User: What surface of this bacterial rhodanese-related sulfurtransferase does the minibinder cover?

Target: MSELRKAVDQFWSDLKDGRNNIISCEQLNQAIENNYPLYLLDIRKPEDYAEKHIDGAINVPWVEVGDYLDDFPKDEKIIVICYTGQTAGQTVALLRLLGFDACSLKGGMSCEQAFLPLKASCAS

Starting binder: GPRAGDFSPEERRRIRRLWREPDLARLRRIMREVIRVMSEALGEPESDLQPYAPAALAFFRGDEFTAIFSDRQENLFNLHAYLVLKAALQ

Computed backbone of the complex, before any changes:
């Protein structure tokens, strides 16, 4: 009880201080335009990544994230990208529990292309 | 402060097992208990938090789950997910 309650209180305090786990499309685009160092982690299925993904994103399907923990940057912000954002929350939760600076992209791949560079992978 | 990337081999094995071979019955019990704790701590009715358990469970089952969450709901879902993982990984 008290340990779990402390975790809830700390999480909510962080949110009130602007340290939330969600980044908007506009915030991401601005960070990219300003050359802010970001690790773009696309946790969707490989076939969906190959069809279209945010330029520079690395694909690690969500069921495999636990296998690649040593590949993720320790001192760079990680942006977790999924289809519409909801599935990213589980991955962000894991990464934050392990001390990574992780956020999910609000809306996932629904994030409008006008603000983000998109790339089709050469699957064939 | 956070200790990014500083995990023992045992922690790595627990994470891999959780992600690849989740004990869904155990996770469902943890998810319900986390909802009760969140409800008590935040003063939110359990009925408002209950949808986060099937959403989290669908993730571990590899099922598609789509929902439109407000920013508040997404933050509460993230908190639920965090607490579930903390409990599941000890």
């Amino acid at each position: 009880m008290s340990e779990l309650r402390k975790a809830v209180d700390q999480f909510w305090s962080d949110l009130k201080d602007g340290r939330n786990n969600i980044i908007s499309c506009e915030q991401l685009n601005q960070a990219i335009e300003n050359n802010y160092p970001l690790y773009l982690l696309d946790i969707r299925k490989p076939e969906d990544y190959a069809e279209k993904h945010i330029d520079g994103a690395i694909n690690v399907p969500w069921v495999e994230v636990g296998d690649y923990l040593d590949d993720f940057p320790k001192d760079e912000k990680i942006i977790v990208i999924c289809y519409t954002g909801q599935t990213a929350g589980q991955t962000v939760a894991l990464l934050r529990l392990l001390g990574f600076d992780a956020c999910s992209l609000k809306g996932g791949m629904s994030c409008e292309q006008a603000f983000l560079p998109l790339k089709a992978s050469c699957a064939s | 402060g956070p200790r990014a990337g500083d995990f023992s081999p045992e922690e790595r094995r627990r994470i891999r097992r959780l992600w690849r071979e989740p004990d869904l019955a155990r996770l469902r019990r943890i998810m319900r208990e986390v909802i009760r704790v969140m409800s008590e701590a935040l003063g939110e009715p359990e009925s408002d938090l209950q949808p986060y358990a099937p959403a989290a469970l669908a993730f571990f089952r590899g099922d598609e789950f789509t929902a439109i969450f407000s920013d508040r709901q997404e933050n509460l879902f993230n908190l639920h997910a965090y607490l579930v993982l903390k409990a599941a990984l000890q």

Reply: It covers a mostly helical surface. Target Leu4, Val8, Phe11 and Trp12 form one hydrophobic patch, and Trp62, Leu94, Leu97 and Leu98 form another beside polar Gln90. Target Asp67, Asp70 and Lys106 offer salt bridges. Every structure and binding effect here is computed, with nothing measured.

User: With the starting binder as the baseline, what does I15W do?

Reply: This variant is predicted to bind worse. In binder helix 2, Ile15 rests against target Leu94 and Leu98. Tryptophan keeps Leu94 but trades Leu98 for Val65 and Gly66, suggesting that the smaller side chain fits the leucine pair better.

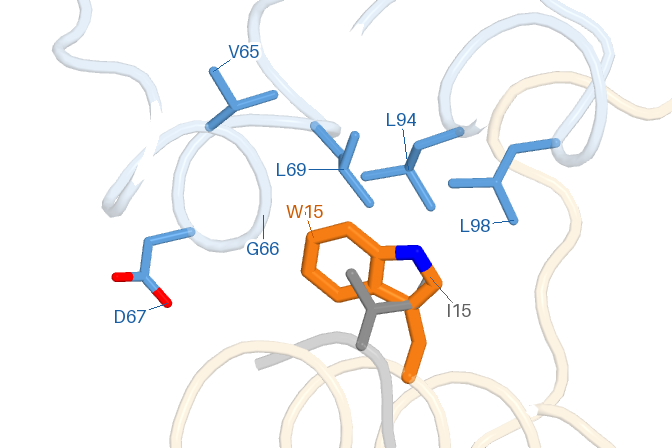
I15W near target Val65, Gly66, Leu94 and Leu98, with the old side chain gray, the new one orange and target residues blue. Dashes in these pictures mark polar contacts in a single prediction; the text goes by what most predictions agree on, which may be fewer bonds.

User: What about F59I?

Reply: It gives a far better predicted binder and becomes the baseline. In helix 4, isoleucine keeps phenylalanine's contacts with target Thr87 and Gln90 but leaves Trp62 in this model. Binder Trp19 and the Ala56 backbone gain hydrogen bonds to Gln90, so removing the ring may let the binder settle around that glutamine.

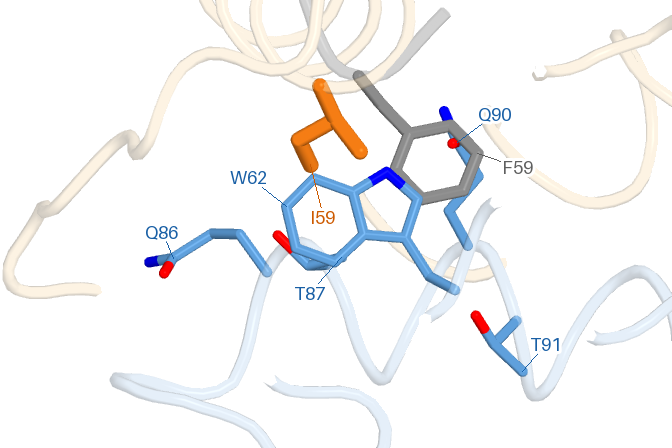
F59I beside target Trp62, Thr87 and Gln90.

User: How does N78Y fare?

Reply: It is predicted to bind worse. Asn78 in helix 5 only grazes the target, whereas tyrosine meets target Phe11, Asn21, Val92 and Ala93 and hydrogen-bonds to Arg96. Binder Trp19 loses Gln90, however, so accommodating the ring may disturb the fit elsewhere.

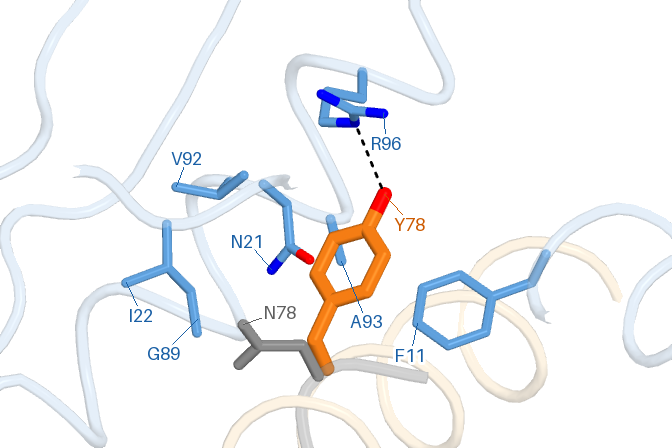
N78Y among target Phe11, Asn21, Val92, Ala93 and Arg96.

User: And A81L?

Reply: The result is a poorer predicted binder. Ala81 in helix 5 lies against target Gln90, while leucine touches Gly89 instead. Binder Trp19 and Ala56 lose their hydrogen bonds to Gln90, perhaps because the branched side chain fits awkwardly.

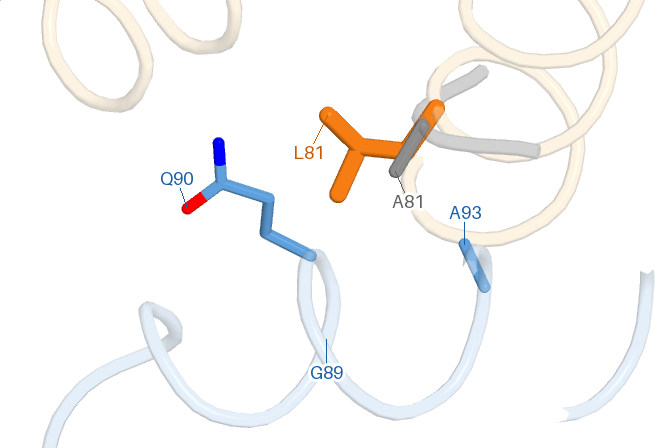
A81L near target Gly89, Gln90 and Ala93.

User: What if A4I comes with A81M?

Reply: Predicted binding is about the same, so the baseline stays. Ile4 in helix 1 reaches target Lys74, where alanine has no lasting contact. Binder Met81 keeps target Gln90 and adds Ala93. Flexible methionine may fit more easily than leucine, though the pairing obscures its own effect.

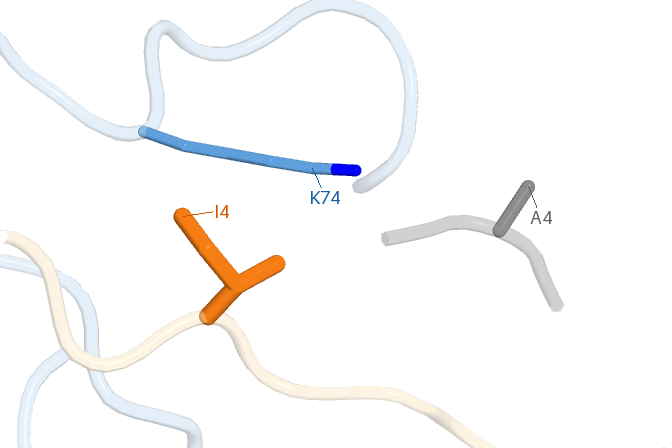
A4I near target Lys74, with the old binder laid onto the new pose.

User: What does R72Y do?

Reply: This variant is predicted to bind worse. Both side chains lie against target Trp12 from helix 5, so the local contact explains little. Elsewhere, binder Glu64 and Thr66 lose their packing against target Tyr83 and Thr84.

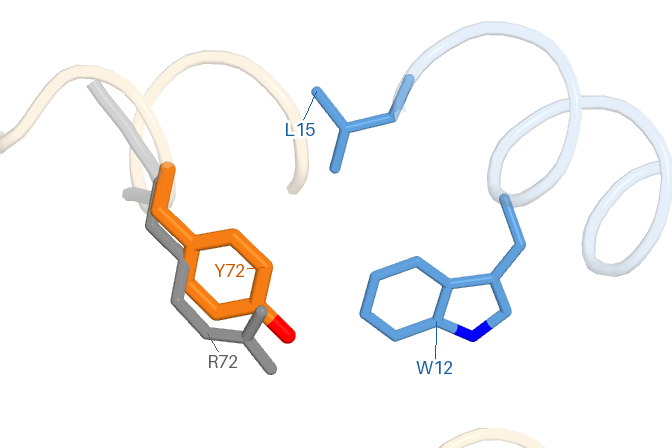
R72Y beside target Trp12 and Leu15.

User: How about R3A with R20L?

Reply: Together they make a far poorer predicted binder. Binder position 3 has no stable contact either way. In helix 2, Leu20 touches target Val63 but cannot replace arginine's salt bridge to Asp67. That loss is a plausible cause, though neither edit appears alone.

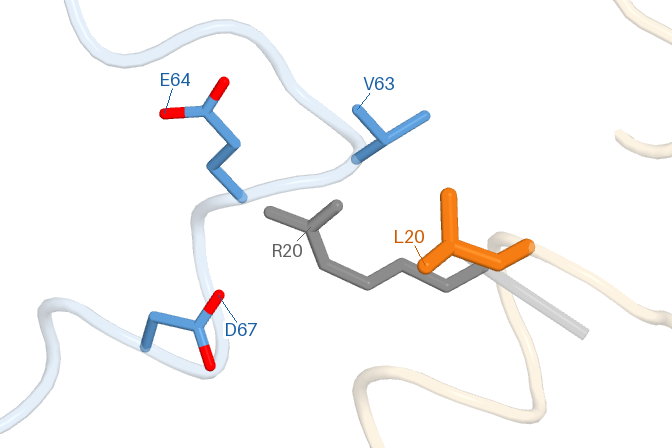
R20L near target Val63, Glu64 and Asp67.

User: And E64M?

Reply: It is predicted to bind worse. Methionine keeps this binder loop's contact with target Tyr83 and removes a negative charge near target Asp48, which looks helpful. But binder Arg16 loses its salt bridge to Asp67, possibly outweighing that relief.

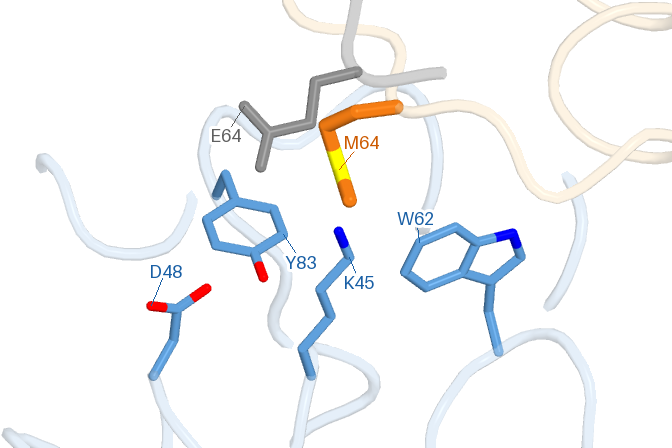
E64M near target Asp48 and Tyr83.

User: What happens with R3V and T66L?

Reply: The pair is a poorer predicted binder. Binder Val3 merely brushes target Leu98 and Gly99. In the binder loop, Thr66 rests on target Thr84, while leucine finds no steady partner, so the added hydrophobic surface seems to go largely unused.

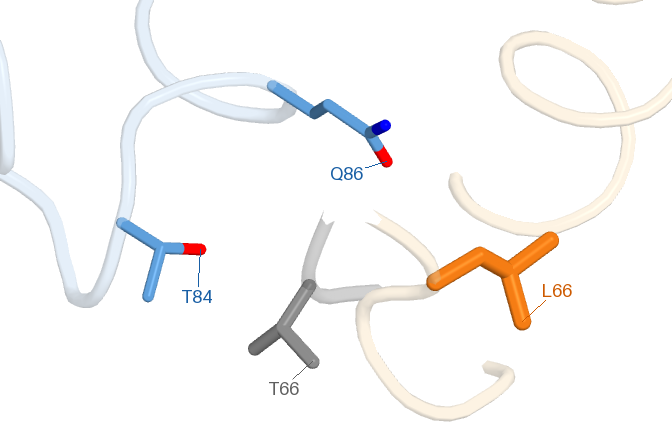
T66L near target Thr84 and Gln86.

User: What about R20H with L89F?

Reply: This variant is predicted to bind far worse. Binder His20 replaces the salt bridge with hydrogen bonds to target Asp67 and the Val63 backbone. Phe89 in helix 5 meets target Leu94 and Leu97 more fully than leucine does. Histidine is mostly neutral, again suggesting that charge matters at position 20, though Phe89 may share the blame.

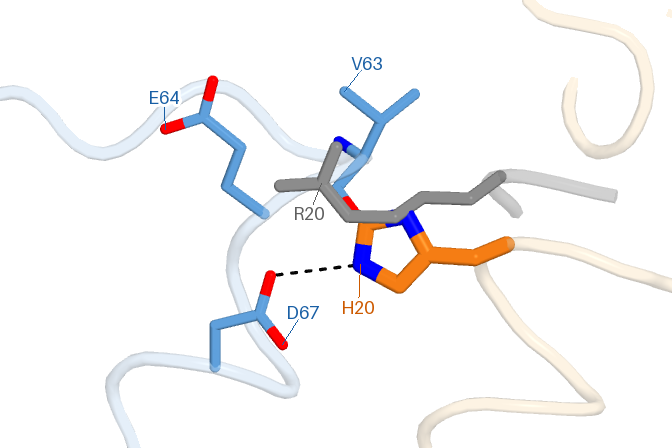
R20H beside target Val63, Glu64 and Asp67.

User: How does N78Q fare?

Reply: It is a better predicted binder and becomes the baseline. One methylene longer than asparagine, glutamine settles against target Gly89 and Val92 and hydrogen-bonds to Ser104. It appears to supply the reach asparagine lacks without tyrosine's bulk.

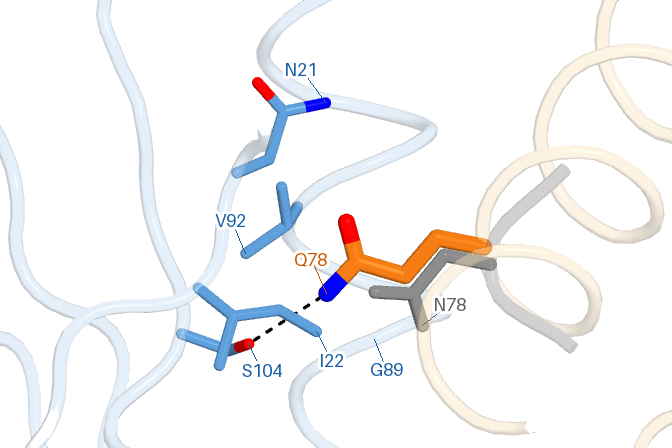
N78Q among target Gly89, Val92 and Ser104.

User: And L85F?

Reply: The variant is predicted to bind worse. Either side chain in helix 5 contacts target Ala93 and Leu94, but binder Trp19 now shifts from target Gln90 to Trp62. The ring may disturb its neighbors without gaining a partner.

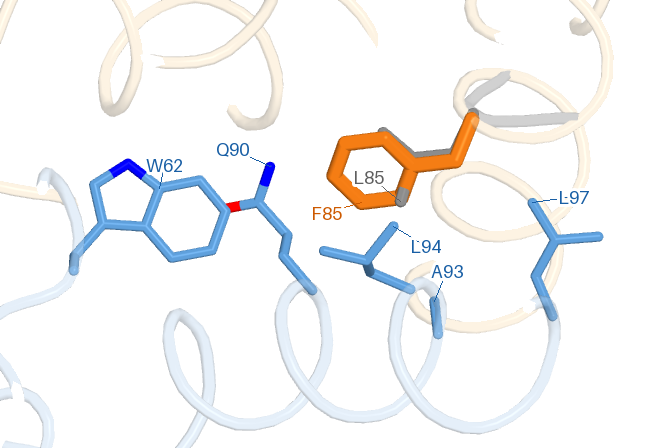
L85F near target Trp62, Gln90, Ala93 and Leu94.

User: What does A56T do?

Reply: It makes a far poorer predicted binder. The backbone of Ala56 in helix 4 hydrogen-bonds to target Gln90, whereas threonine holds no contact. Branching close to the backbone may spoil the geometry that bond needs.

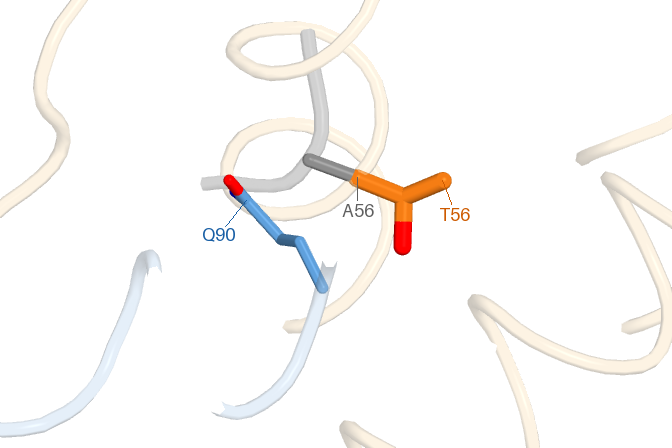
A56T near target Gln90.

User: What about I59L with F60T?

Reply: These helix 4 edits give a variant predicted to bind far worse. In the current baseline, Ile59 touches target Trp62 and forms a backbone hydrogen bond to it, and leucine loses both. Binder Thr60 swaps phenylalanine's packing against target Gln90 for a hydrogen bond. Either edit could loosen this patch.

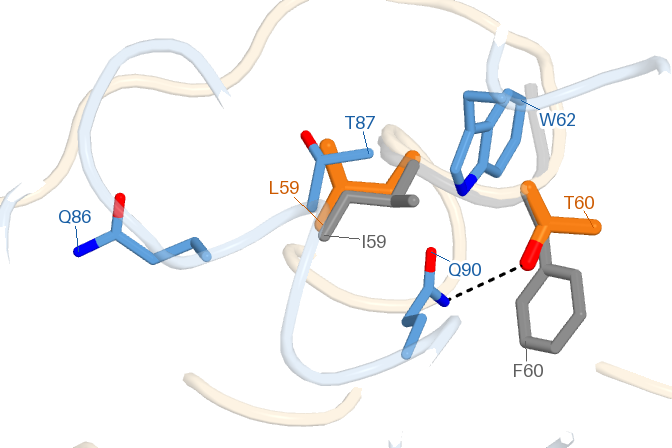
I59L and F60T beside target Trp62, Thr87 and Gln90.

User: And A56P?

Reply: A far poorer predicted binder results. Proline only skims target Gln90 and loses alanine's backbone hydrogen bond. Its ring constrains the backbone, so, as with threonine, altered helix geometry is a likely explanation.

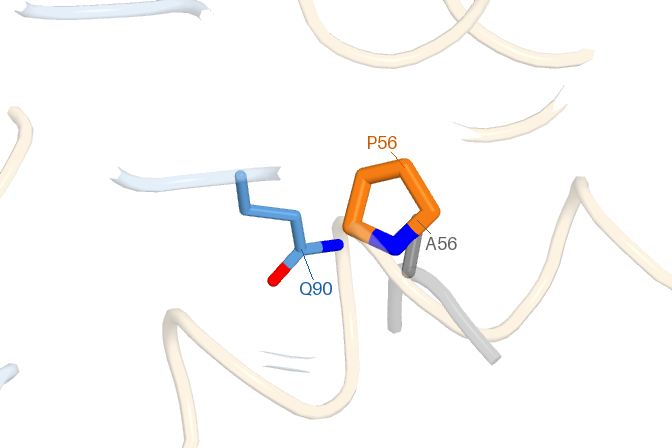
A56P near target Gln90.

User: How do N75Q and K86R fare together?

Reply: Predicted binding is essentially unchanged, and neither is kept. Both are conservative edits in helix 5, preserving contacts with target Leu15 and Leu97, respectively. Binder Arg86 adds a salt bridge to target Glu3, with no evident net benefit.

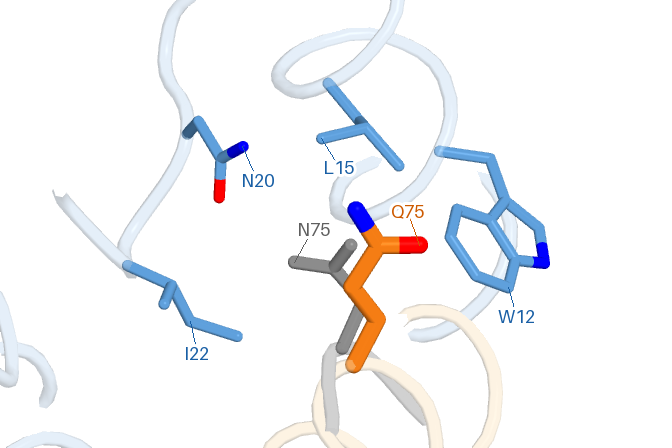
N75Q near target Trp12, Leu15, Asn20 and Ile22.

User: What does A41Y do?

Reply: It is predicted to bind worse. Ala41 in helix 3 nestles against target Arg5 and Val8. Tyrosine keeps Val8 and hydrogen-bonds to Asp9 but leaves Arg5, while binder Trp19 loses Gln90. A small residue may let these helices sit together more comfortably.

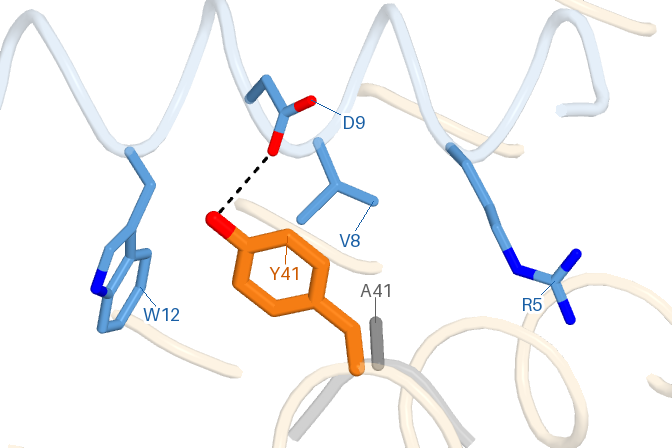
A41Y beside target Arg5, Val8 and Asp9.

User: What about W19L with A87L?

Reply: This variant is predicted to bind better and becomes the baseline. In helix 2, Leu19 gives up tryptophan's hydrogen bond to target Gln90, keeps Val63 and Leu94, and adds Trp62 and Val65. In helix 5, Leu87 rests against target Leu4, which alanine scarcely reaches. Both plausibly improve hydrophobic packing, but their contributions cannot be separated. The Trp19 bond to Gln90, lost in many poorer variants, is evidently dispensable here.

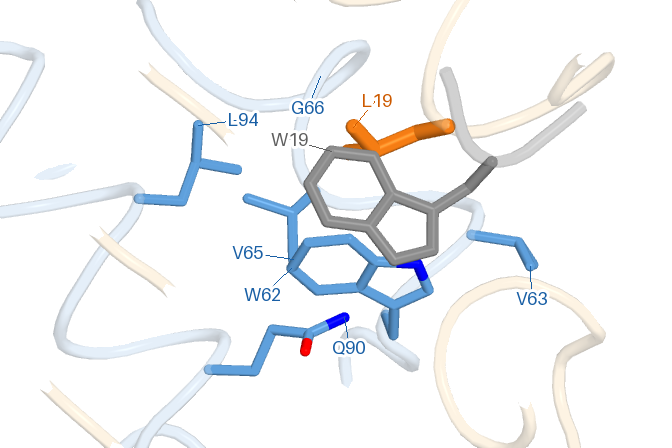
W19L among target Trp62, Val63, Val65, Gln90 and Leu94.

User: Which design is best overall?

Reply: The one carrying F59I, N78Q, W19L and A87L. It is predicted to bind far better than the start, and its interface is modelled with confidence.

Final binder: GPRAGDFSPEERRRIRRLLREPDLARLRRIMREVIRVMSEALGEPESDLQPYAPAALAIFRGDEFTAIFSDRQENLFQLHAYLVLKLALQ

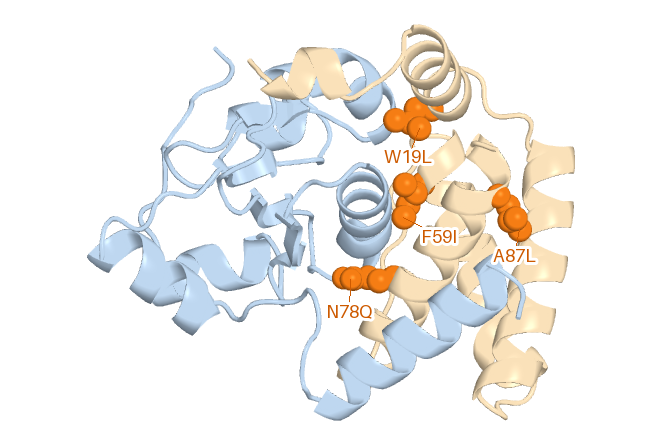
The final complex, with the target pale blue, the binder pale orange and side chains that differ from the start as orange spheres.

User: What does this target want from a binder?

Reply: The predictions favor a close fit around target Gln90 and Trp62, supplied by binder Ala56 with its backbone hydrogen bond, Ile59, Phe60 and Ala81. At binder position 78, they favor a slender polar side chain long enough to reach target Ser104.

Aliphatic side chains suit the hydrophobic patches. Binder Ile15, Leu19 and Leu85 cover the area around target Leu94 and Leu98, while binder Ala41, Leu83 and Leu87 cover target Leu4 and Val8. The preferred design also pairs binder Arg20, Arg12 and Asp71 with target Asp67, Asp70 and Lys106, respectively. Support for the choices at 19, 20, 60 and 87 comes only from paired edits.

The predictions disfavor threonine or proline at binder position 56, leucine at 81, methionine at 64 and, probably, losing the positive charge at 20. They also disfavor the aromatic rings tried at 15, 41, 59, 72, 78 and 85, even where a ring adds contacts.